Editing an antibody against the Cro transcriptional regulator

The target is the Cro transcriptional regulator: MSSFKTIISHCGVIHIAKAAKISPRAVYKWLARDCLPRTEFTGETNYSEIISDLSGGTYSPDEVRAAGRYQPNQAA

The starting antibody Fv, numbered sequentially along each chain, is: VH: EVQLLQSGAELVRPGALVKLSCKASGFTLTSIIVHWVKQRPEQGLEWFGWITPRYDYTIYDPKFQGKASITADTSSNTAYLQLSSLTSEDTAVYYCAGPELRHREIPYWGQGTSVTVSS VL: DVLMTQTPLSLPVSLGDQASISCRSSQSLVTSNGNNNLEWYLQKPGQSPKLLIYKASNRASGVPDRFSGSGSGTDFTLKISRVEAEDLGVYYCFQGLYYPYTFGGGTKLEIK

In silico complex, binder last:
């Protein structure tokens, strides 16, 4: 299980969705892609702060962002 | 200066229900996480749950599921602990305590509320 | 549950002595960022617990420098270089990394 999936699992998909005021479907899409949406890295959203708070501080926002950063397949 | 002021001592009978309060002063409740910690007479500390009032999100130790209900009222800047079906095992001092959001360490503790369950 | 084992349970000292308290966790408390997620609290008689050390080795605000924390992974130590009367009470280690969060059983620092 990736570090991103571990973090999301720790907090719970439904709890993240509720706290972030988004659908659970959106969070499942993050899990399927193993990354946070682009808006998190442009500064438009604060999902990493919310996830950090739900973890009780187990993961800092920077740790959440790092785990959720898009990892393009360079061979593809 | 952050202060958590807890409600007064409770003397209750077995099977009763009690609701304890923890009022934040010097800050808004939505800026912290509120932990609840139990300490039986002459025993150690036992964490049993927390709430993030900003998100109205609680986590419980499974051993306390159904025994404890943790809530918060941000309009009164107060967190609450409700204990149900009280037995002698619930006789303890109950602390509320809270880190700021995104911090794990707990620098702010309430003074504790003594609950005595006697028949 | 992560088991937090403290030794000794009781530590009689004379004022001015060095004191050393051990805490062992059943799981590693290191996260990927290198932090050792272990806290130390002191509960003086009749008082609420107070934070002494966070992330294994950092003193909380207002904590005298005679308190020091060390260790990593599963083995942690709190040292008091010169015990004063105000240091008497029960010391607890705490992990807030894995639910349910757990305290050690406590070490009572008391006068011989």
């Amino acid at each position: 299980m990736s570090s991103f999936k571990t973090i999301i699992s720790h907090c719970g998909v439904i709890h993240i969705a509720k706290a972030a005021k988004i659908s659970p479907r959106a969070v499942y899409k993050w899990l399927a892609r193993d990354c946070l949406p682009r808006t998190e890295f442009t500064g438009e959203t604060n999902y990493s702060e919310i996830i950090s708070d739900l973890s009780g501080g187990t993961y800092s926002p920077d740790e959440v962002r790092a785990a959720g950063r898009y990892q393009p397949n360079q061979a593809a | 200066e952050v202060q958590l002021l807890q409600s007064g001592a409770e003397l209750v009978r077995p099977g009763a229900l009690v609701k304890l309060s923890c009022k934040a002063s010097g800050f808004t409740l939505t800026s912290i996480i509120v932990h609840w910690v139990k300490q039986r007479p002459e025993q150690g500390l036992e964490w049993f749950g927390w709430i993030t009032p900003r998100y109205d999100y609680t986590i419980y130790d499974p051993k306390f599921q159904g025994k404890a209900s943790i809530t918060a009222d941000t309009s009164s800047n107060t967190a609450y602990l409700q204990l149900s079906s009280l037995t002698s095992e619930d006789t303890a001092v109950y602390y509320c305590a809270g880190p700021e959001l995104r911090h794990r360490e707990i620098p702010y503790w309430g003074q504790g509320t003594s609950v005595t369950v006697s028949s | 549950d992560v088991l937090m084992t403290q030794t000794p349970l009781s530590l009689p000292v004379s004022l001015g002595d060095q004191a050393s308290i051990s805490c062992r966790s059943s799981q590693s408390l290191v996260t990927s960022n290198g932090n050792n997620n272990l806290e130390w609290y002191l509960q003086k008689p009749g008082q609420s617990p107070k934070l002494l050390i966070y992330k294994a080795s950092n003193r909380a605000s207002g904590v005298p420098d005679r308190f020091s924390g060390s260790g990593s992974g599963t083995d942690f130590t709190l040292k008091i270089s010169r015990v004063e009367a105000e240091d008497l009470g029960v010391y607890y280690c705490f992990q807030g990394l894995y639910y349910p969060y757990t305290f050690g059983g406590g070490t009572k620092l008391e006068i011989k």

All structures and binding effects here are computed, not measured.

Does heavy-chain H103S, in CDR-H3, do anything to binding at all? Not really, it is predicted to be neutral. The histidine only grazes target G56, and the serine grazes G56 and G57, so little seems to depend on this side chain. The light chain adds contacts with target T58, Y59 and E63 without a clear benefit. The starting design remains the running best.

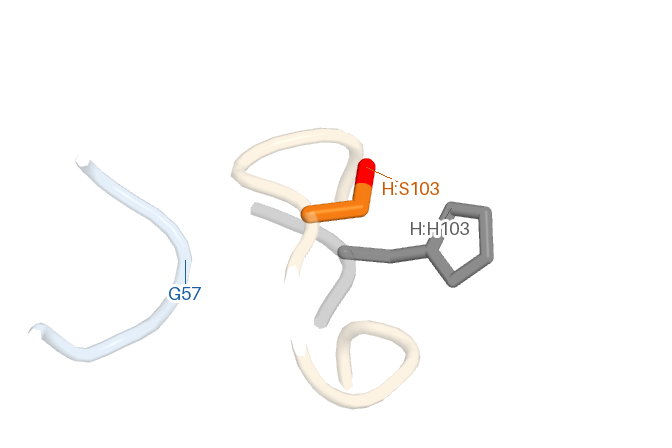
Heavy-chain H103S beside target G57, with the old side chain gray, the new one orange and the target's residues blue. Each close-up shows one of several predicted models, with close polar atoms joined by dashes; the discussion ignores those that don't recur across predictions.

How does heavy-chain T58V + light-chain Y99R rate as a modification? Beneficial, by prediction. Heavy-chain position 58, in CDR-H2, has no lasting target contact either way. In CDR-L3, a tyrosine resting against target H10 gives way to an arginine that hydrogen-bonds to the backbone of target C11 and L54. Arginine's long reach and hydrogen-bond donors suit backbone carbonyls, making it the likelier cause, though neither edit is tested alone. Both are carried forward.

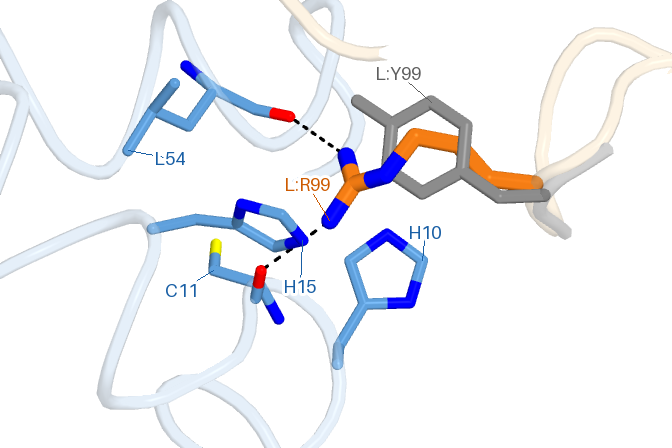
Light-chain Y99R with target H10, C11, H15 and L54, the old binder overlaid on the new pose.

Is heavy-chain Y55F + Y57H a stronger binder, a weaker one or no change? A much weaker one, in the model. Of these CDR-H2 tyrosines, Y55 lies against target A19, I50 and D53 and hydrogen-bonds to D53, while Y57 hydrogen-bonds to target H15 and touches K18 and A19. The variant cannot be placed reliably on the target. Phenylalanine lacks the hydroxyl that could bond to D53, but either edit may be responsible.

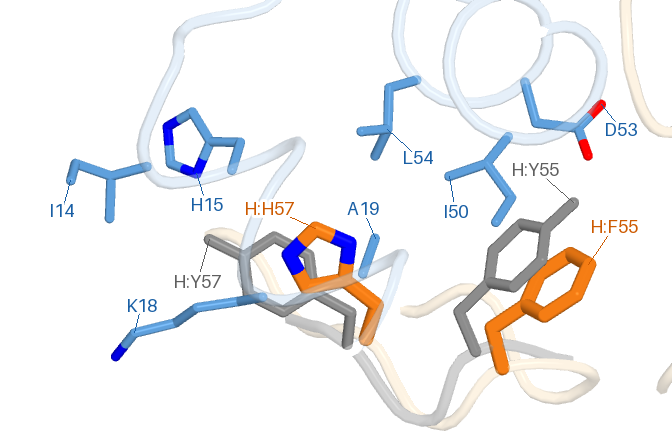
Heavy-chain Y55F + Y57H, overlaid on the earlier pose, near target H15, K18, A19, I50 and D53.

Does heavy-chain T52I retain, exceed or fall short of the running best's binding? It is predicted to exceed it. This CDR-H2 threonine has no persistent contact, whereas isoleucine just reaches target L54. A nonpolar side chain plausibly suits a neighbouring leucine, although so light a touch explains the gain only partly. The edit is kept.

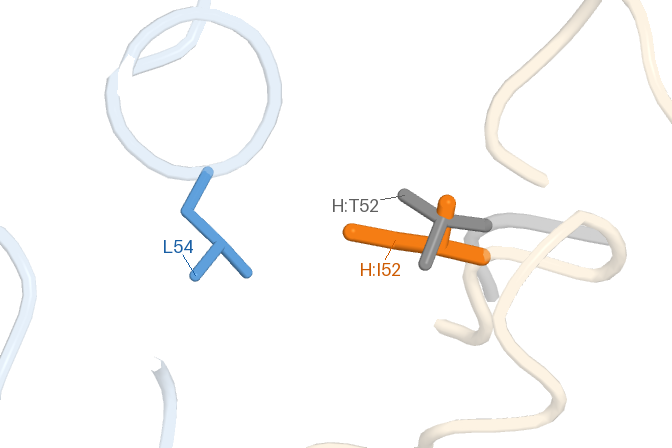
Heavy-chain T52I next to target L54.

Would heavy-chain R104L + light-chain R99L leave the antibody binding any differently? Yes, more weakly, the prediction says. R104, in CDR-H3, hydrogen-bonds to target T58 and the backbone of S55 and G56; leucine merely skims that loop. Light-chain R99 gives up its bond to the target C11 backbone. Leucine's side chain cannot hydrogen-bond, which probably matters at one or both sites. The pair is dropped.

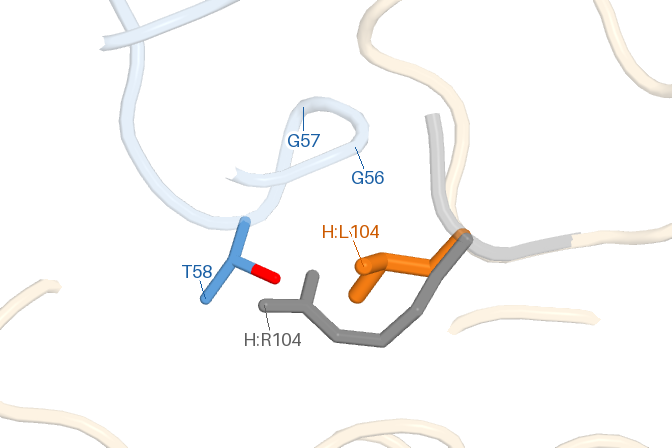
Heavy-chain R104L with target G56, G57 and T58, the old binder overlaid on the new pose.

Does heavy-chain Y55E damage binding? It does; predicted binding suffers badly, and no dependable bound arrangement emerges. This step isolates position 55. Glutamate removes the ring that covers target A19 and I50, and it would put a negative charge beside target D53, where tyrosine makes a hydrogen bond. Both changes plausibly hurt, and Y55 stays.

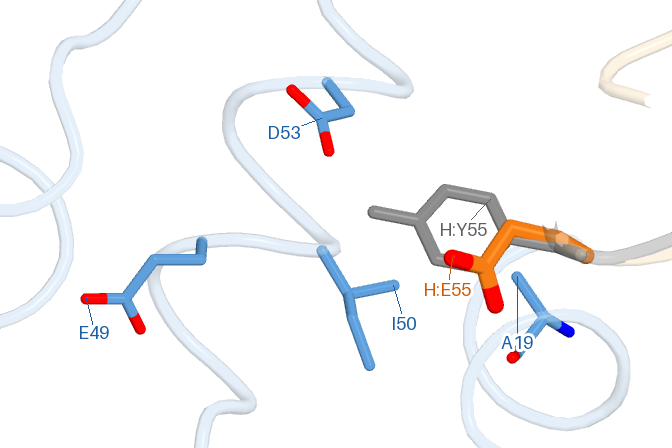
Heavy-chain Y55E, overlaid on the earlier pose, near target A19, E49, I50 and D53.

Does heavy-chain Y57S have any effect on binding? Yes, it is predicted to strengthen it. Serine preserves the hydrogen bond to target H15 while giving up the ring's contact with H15 and K18. Neighbouring heavy-chain D56 now meets K18 and bonds to it through its own backbone, and heavy-chain I52 settles against target L54. The smaller residue may let CDR-H2 sit closer. S57 joins the running best.

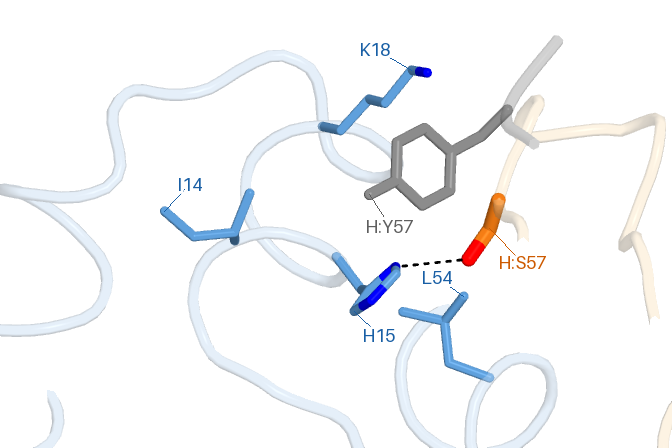
Heavy-chain Y57S among target I14, H15, K18 and L54.

How should heavy-chain Y55W + D56Q be rated? Very harmful, according to the model, which finds no convincing placement. Tryptophan is aromatic, but bulkier than tyrosine and without its hydroxyl for target D53. Glutamine removes the charge behind D56's salt bridge to target K18. The two possible costs cannot be separated, and neither edit is kept.

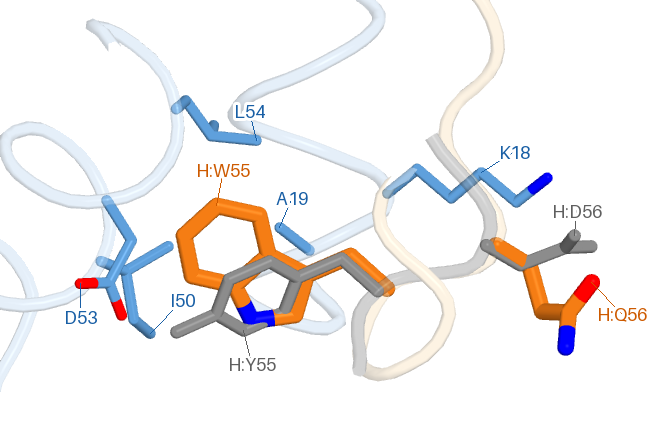
Heavy-chain Y55W + D56Q, overlaid on the earlier pose, near target K18, A19, I50, D53 and L54.

Where does heavy-chain Y55F + D56R + I59L belong: stronger, weaker or unchanged? Far weaker, by prediction. Position 55 again loses its hydroxyl, arginine would face target K18 with a like charge, and leucine reshapes a CDR-H2 side chain that leans on target H15. The variant's placement is too uncertain to show which matters most, and the running best stands.

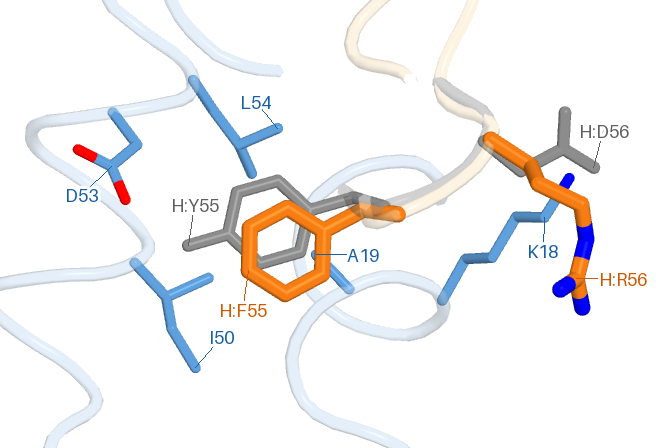
Heavy-chain Y55F + D56R, overlaid on the earlier pose, near target K18, A19, I50, D53 and L54.

Does heavy-chain R102T + light-chain R99S match, surpass or trail the running best? It trails far behind in predicted binding. R102, in CDR-H3, stretches across target E49, S52, G57 and P61 and forms a salt bridge with D53; threonine hardly reaches the surface. Light-chain S99 loses arginine's bond to the target H10 backbone, and CDR-H2 contacts with target K18 and H15 also lapse. Both replacements are polar but perhaps too short, and both are discarded.

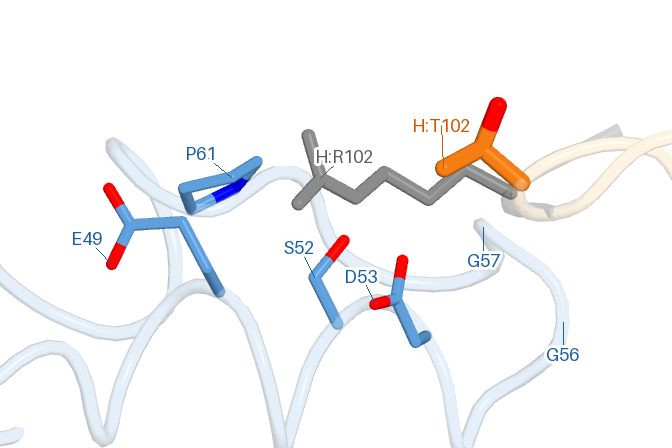
Heavy-chain R102T with target E49, S52, D53, G56, G57 and P61.

Would heavy-chain Y55N + D56S change how the antibody binds? Yes, it is expected to bind much more weakly, with no trustworthy complex to inspect. Asparagine can hydrogen-bond but has no ring to cover target A19 and I50, and serine cannot form a salt bridge with target K18. Polarity alone seems insufficient for this pair of positions, so Y55 and D56 stay.

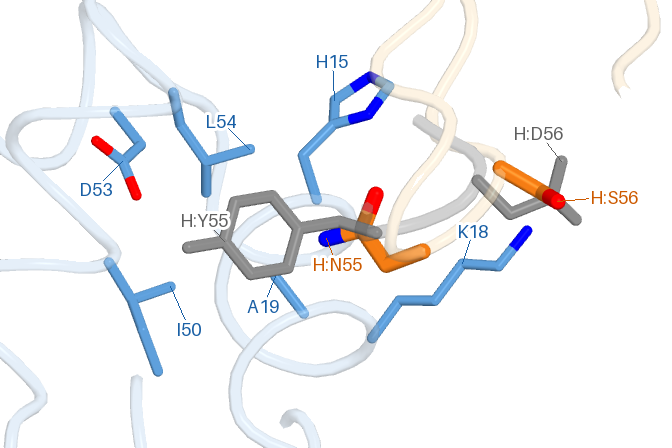
Heavy-chain Y55N + D56S, overlaid on the earlier pose, near target H15, K18, A19, I50, D53 and L54.

Does heavy-chain W50L + L101E + R104S harm binding? It does; modelled binding declines. Leucine loses the contact that W50, in CDR-H2, makes with target G56. In CDR-H3, glutamate replaces a leucine that brushes target D53, a place where negative charge is probably unwelcome. S104 trades the hydrogen bond to target T58 for a backbone bond with G56. Heavy-chain D56 also leaves target K18, and new CDR-L3 contacts around target H10 do not compensate. No single edit can be blamed, and none is kept.

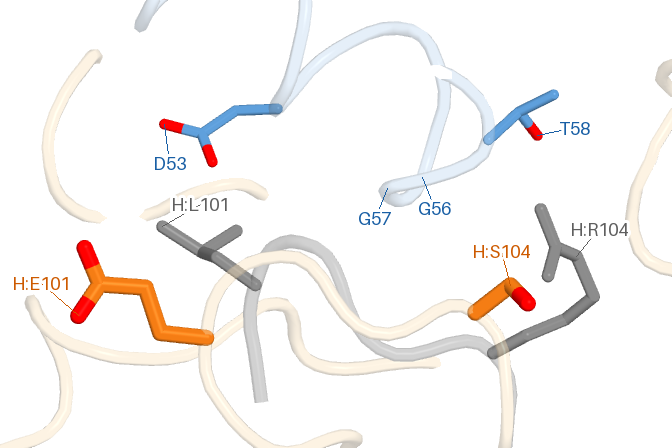
Heavy-chain R104S + L101E with target D53, G56, G57 and T58.

Does heavy-chain I52Y + Y55E do anything to binding? Yes, it weakens it greatly in the prediction, leaving the bound position unresolved. Tyrosine puts a large ring where isoleucine fits against target L54, and glutamate again faces target D53. Since Y55E causes a large loss alone, this step says little about I52Y. The running best is unchanged.

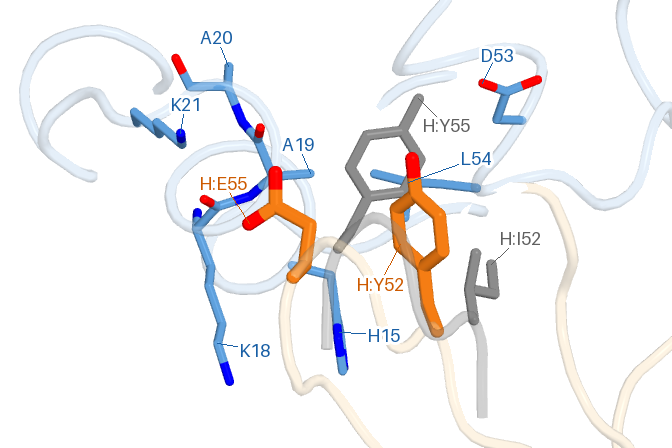
Heavy-chain I52Y + Y55E, overlaid on the earlier pose, near target H15, K18, A19, D53 and L54.

What rating does heavy-chain R54K + light-chain T31A earn? Beneficial, in the model. In CDR-H2, arginine only skirts target D53, while lysine forms a salt bridge with it. In CDR-L1, threonine has no regular contact, while alanine sits against target Y59. Heavy-chain I33 and R104 gain contacts with target G56 and G57, though S57 loses its bond to target H15. Better charge pairing and a small nonpolar contact could each contribute. Both edits are carried forward.

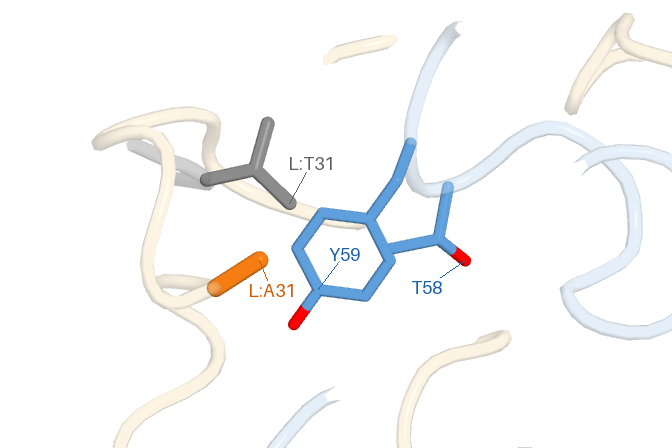
Light-chain T31A beside target T58 and Y59.

Is heavy-chain P99A + R102Q + R104Q stronger, weaker or the same? Stronger, by prediction. All three edits lie in CDR-H3. Q102 replaces the salt bridge to target D53 with a hydrogen bond and still touches target P61. Q104 gives up a bond to the target G56 backbone but lies along G57 and T58, hydrogen-bonding to T58. Glutamine seems to offer enough length and polarity without charge. Position 99 has no stable contact, though removing proline could relax the loop. The credit cannot be divided, and all three are kept.

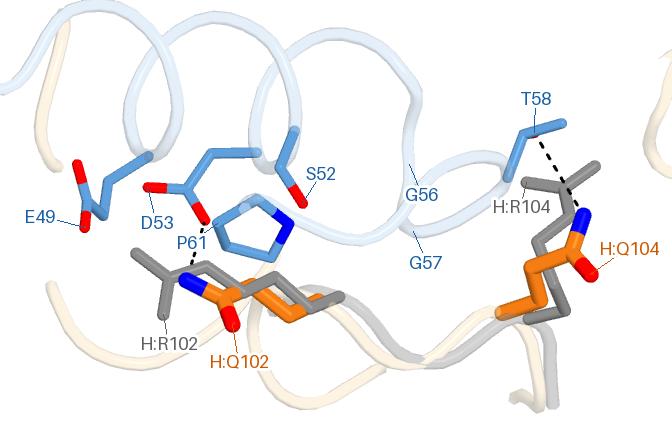
Heavy-chain R102Q + R104Q with target E49, S52, D53, G56, G57, T58 and P61.

Does heavy-chain I52R + V58N equal, exceed or fall short of the running best? It is predicted to fall far short. Arginine still touches target L54 and adds hydrogen bonds to the D53 and L54 backbone, while N58 bonds through its own backbone to target H15. Yet heavy-chain W50, Q102 and Q104 lose contact with target G56, P61 and G57, respectively. A larger residue at 52 may displace its neighbours, so added hydrogen bonds need not mean improvement. The pair is dropped.

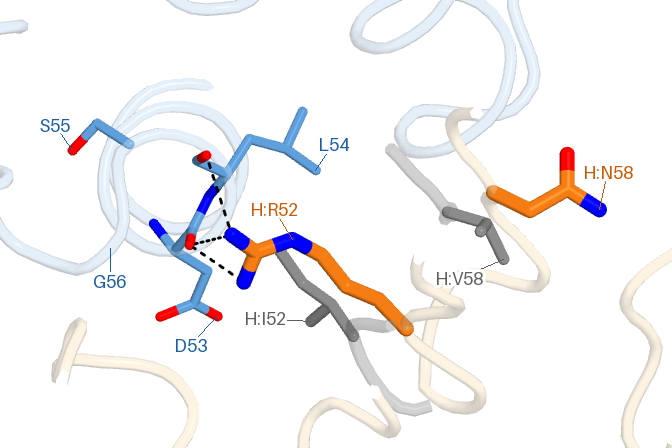
Heavy-chain I52R + V58N with target D53, L54, S55 and G56.

Would heavy-chain I52F + I59K make the antibody bind differently? Yes, much more weakly, as computed. Phenylalanine touches target D53 as well as L54, and lysine adds a hydrogen bond to target H15. However, heavy-chain W50, L101 and Q102 come away from target G56, D53 and P61, respectively. Crowding at 52 is again plausible, though the lysine may share the blame. Both isoleucines stay.

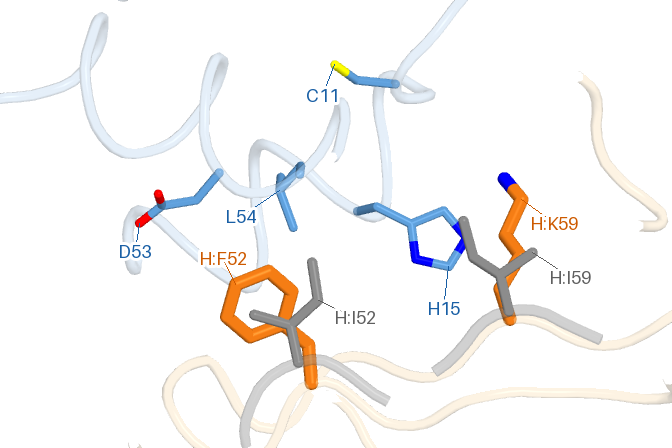
Heavy-chain I52F + I59K with target C11, H15, D53 and L54.

Does heavy-chain D56P + light-chain L97P damage binding? It does; predicted binding drops. Heavy-chain D56 loses its salt bridge and backbone hydrogen bond to target K18, and position 97, in CDR-L3, loses its backbone bond to target H10. CDR-L1 contacts with target T58 and Y59 also fade. Proline has no backbone NH and restricts loop shape, which could hurt at either site. Neither edit is kept.

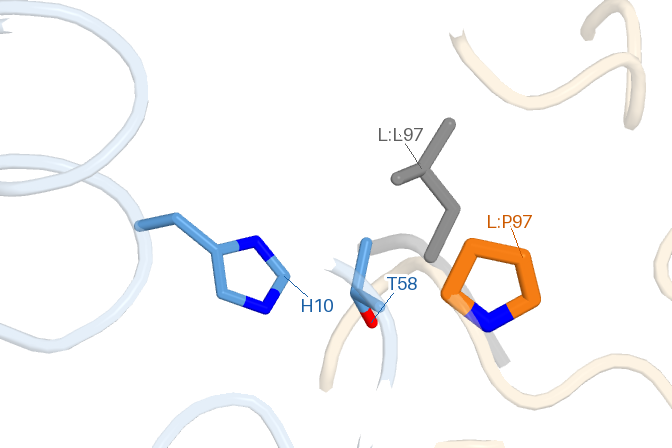
Light-chain L97P near target H10 and T58.

The overall best carries heavy-chain T52I + R54K + Y57S + T58V + P99A + R102Q + R104Q and light-chain T31A + Y99R. It is confidently modelled and predicted to bind far better than the start: VH: EVQLLQSGAELVRPGALVKLSCKASGFTLTSIIVHWVKQRPEQGLEWFGWIIPKYDSVIYDPKFQGKASITADTSSNTAYLQLSSLTSEDTAVYYCAGAELQHQEIPYWGQGTSVTVSS VL: DVLMTQTPLSLPVSLGDQASISCRSSQSLVASNGNNNLEWYLQKPGQSPKLLIYKASNRASGVPDRFSGSGSGTDFTLKISRVEAEDLGVYYCFQGLYRPYTFGGGTKLEIK

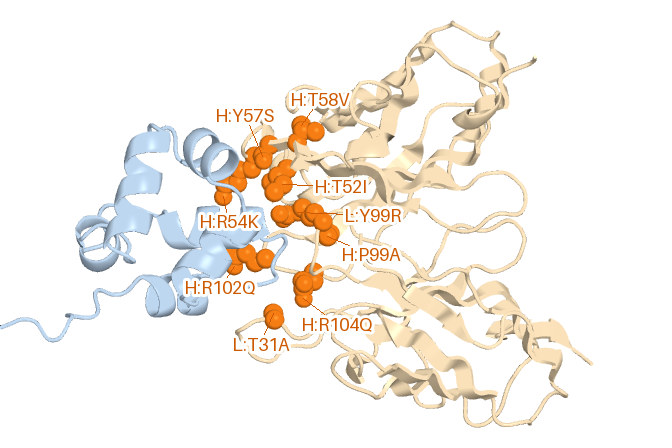
The final complex, with the target pale blue, the binder pale orange and side chains that differ from the start as orange spheres.

What does this target want from a binder? The predictions favor a CDR-H2 fitted to the helical surface around target K18, A19, I50, D53 and L54. Heavy-chain Y55 appears central, offering both a ring and a hydrogen bond to D53. Every variant replacing it fares far worse, although only glutamate is tested alone. Around it, the favored residues are a compact hydrophobic I52 against target L54, a positive K54 for D53, a negative D56 for K18, a small S57, and I59 against H15.

Along the target's G56 to Y59 loop and nearby P61, the predictions favor keeping heavy-chain W50 against G56, with long polar side chains at heavy-chain 102 and 104, where glutamines serve well. A small light-chain A31 meets target Y59, light-chain N33 bonds to T58 and E63, and light-chain R99 reaches the backbone at H10 and L54.

Judging mostly from combined edits, the predictions argue against negative charge facing target D53, bulky residues at heavy-chain 52, short or nonpolar replacements for the long hydrogen-bonding side chains, and proline where the binder's backbone bonds to the target.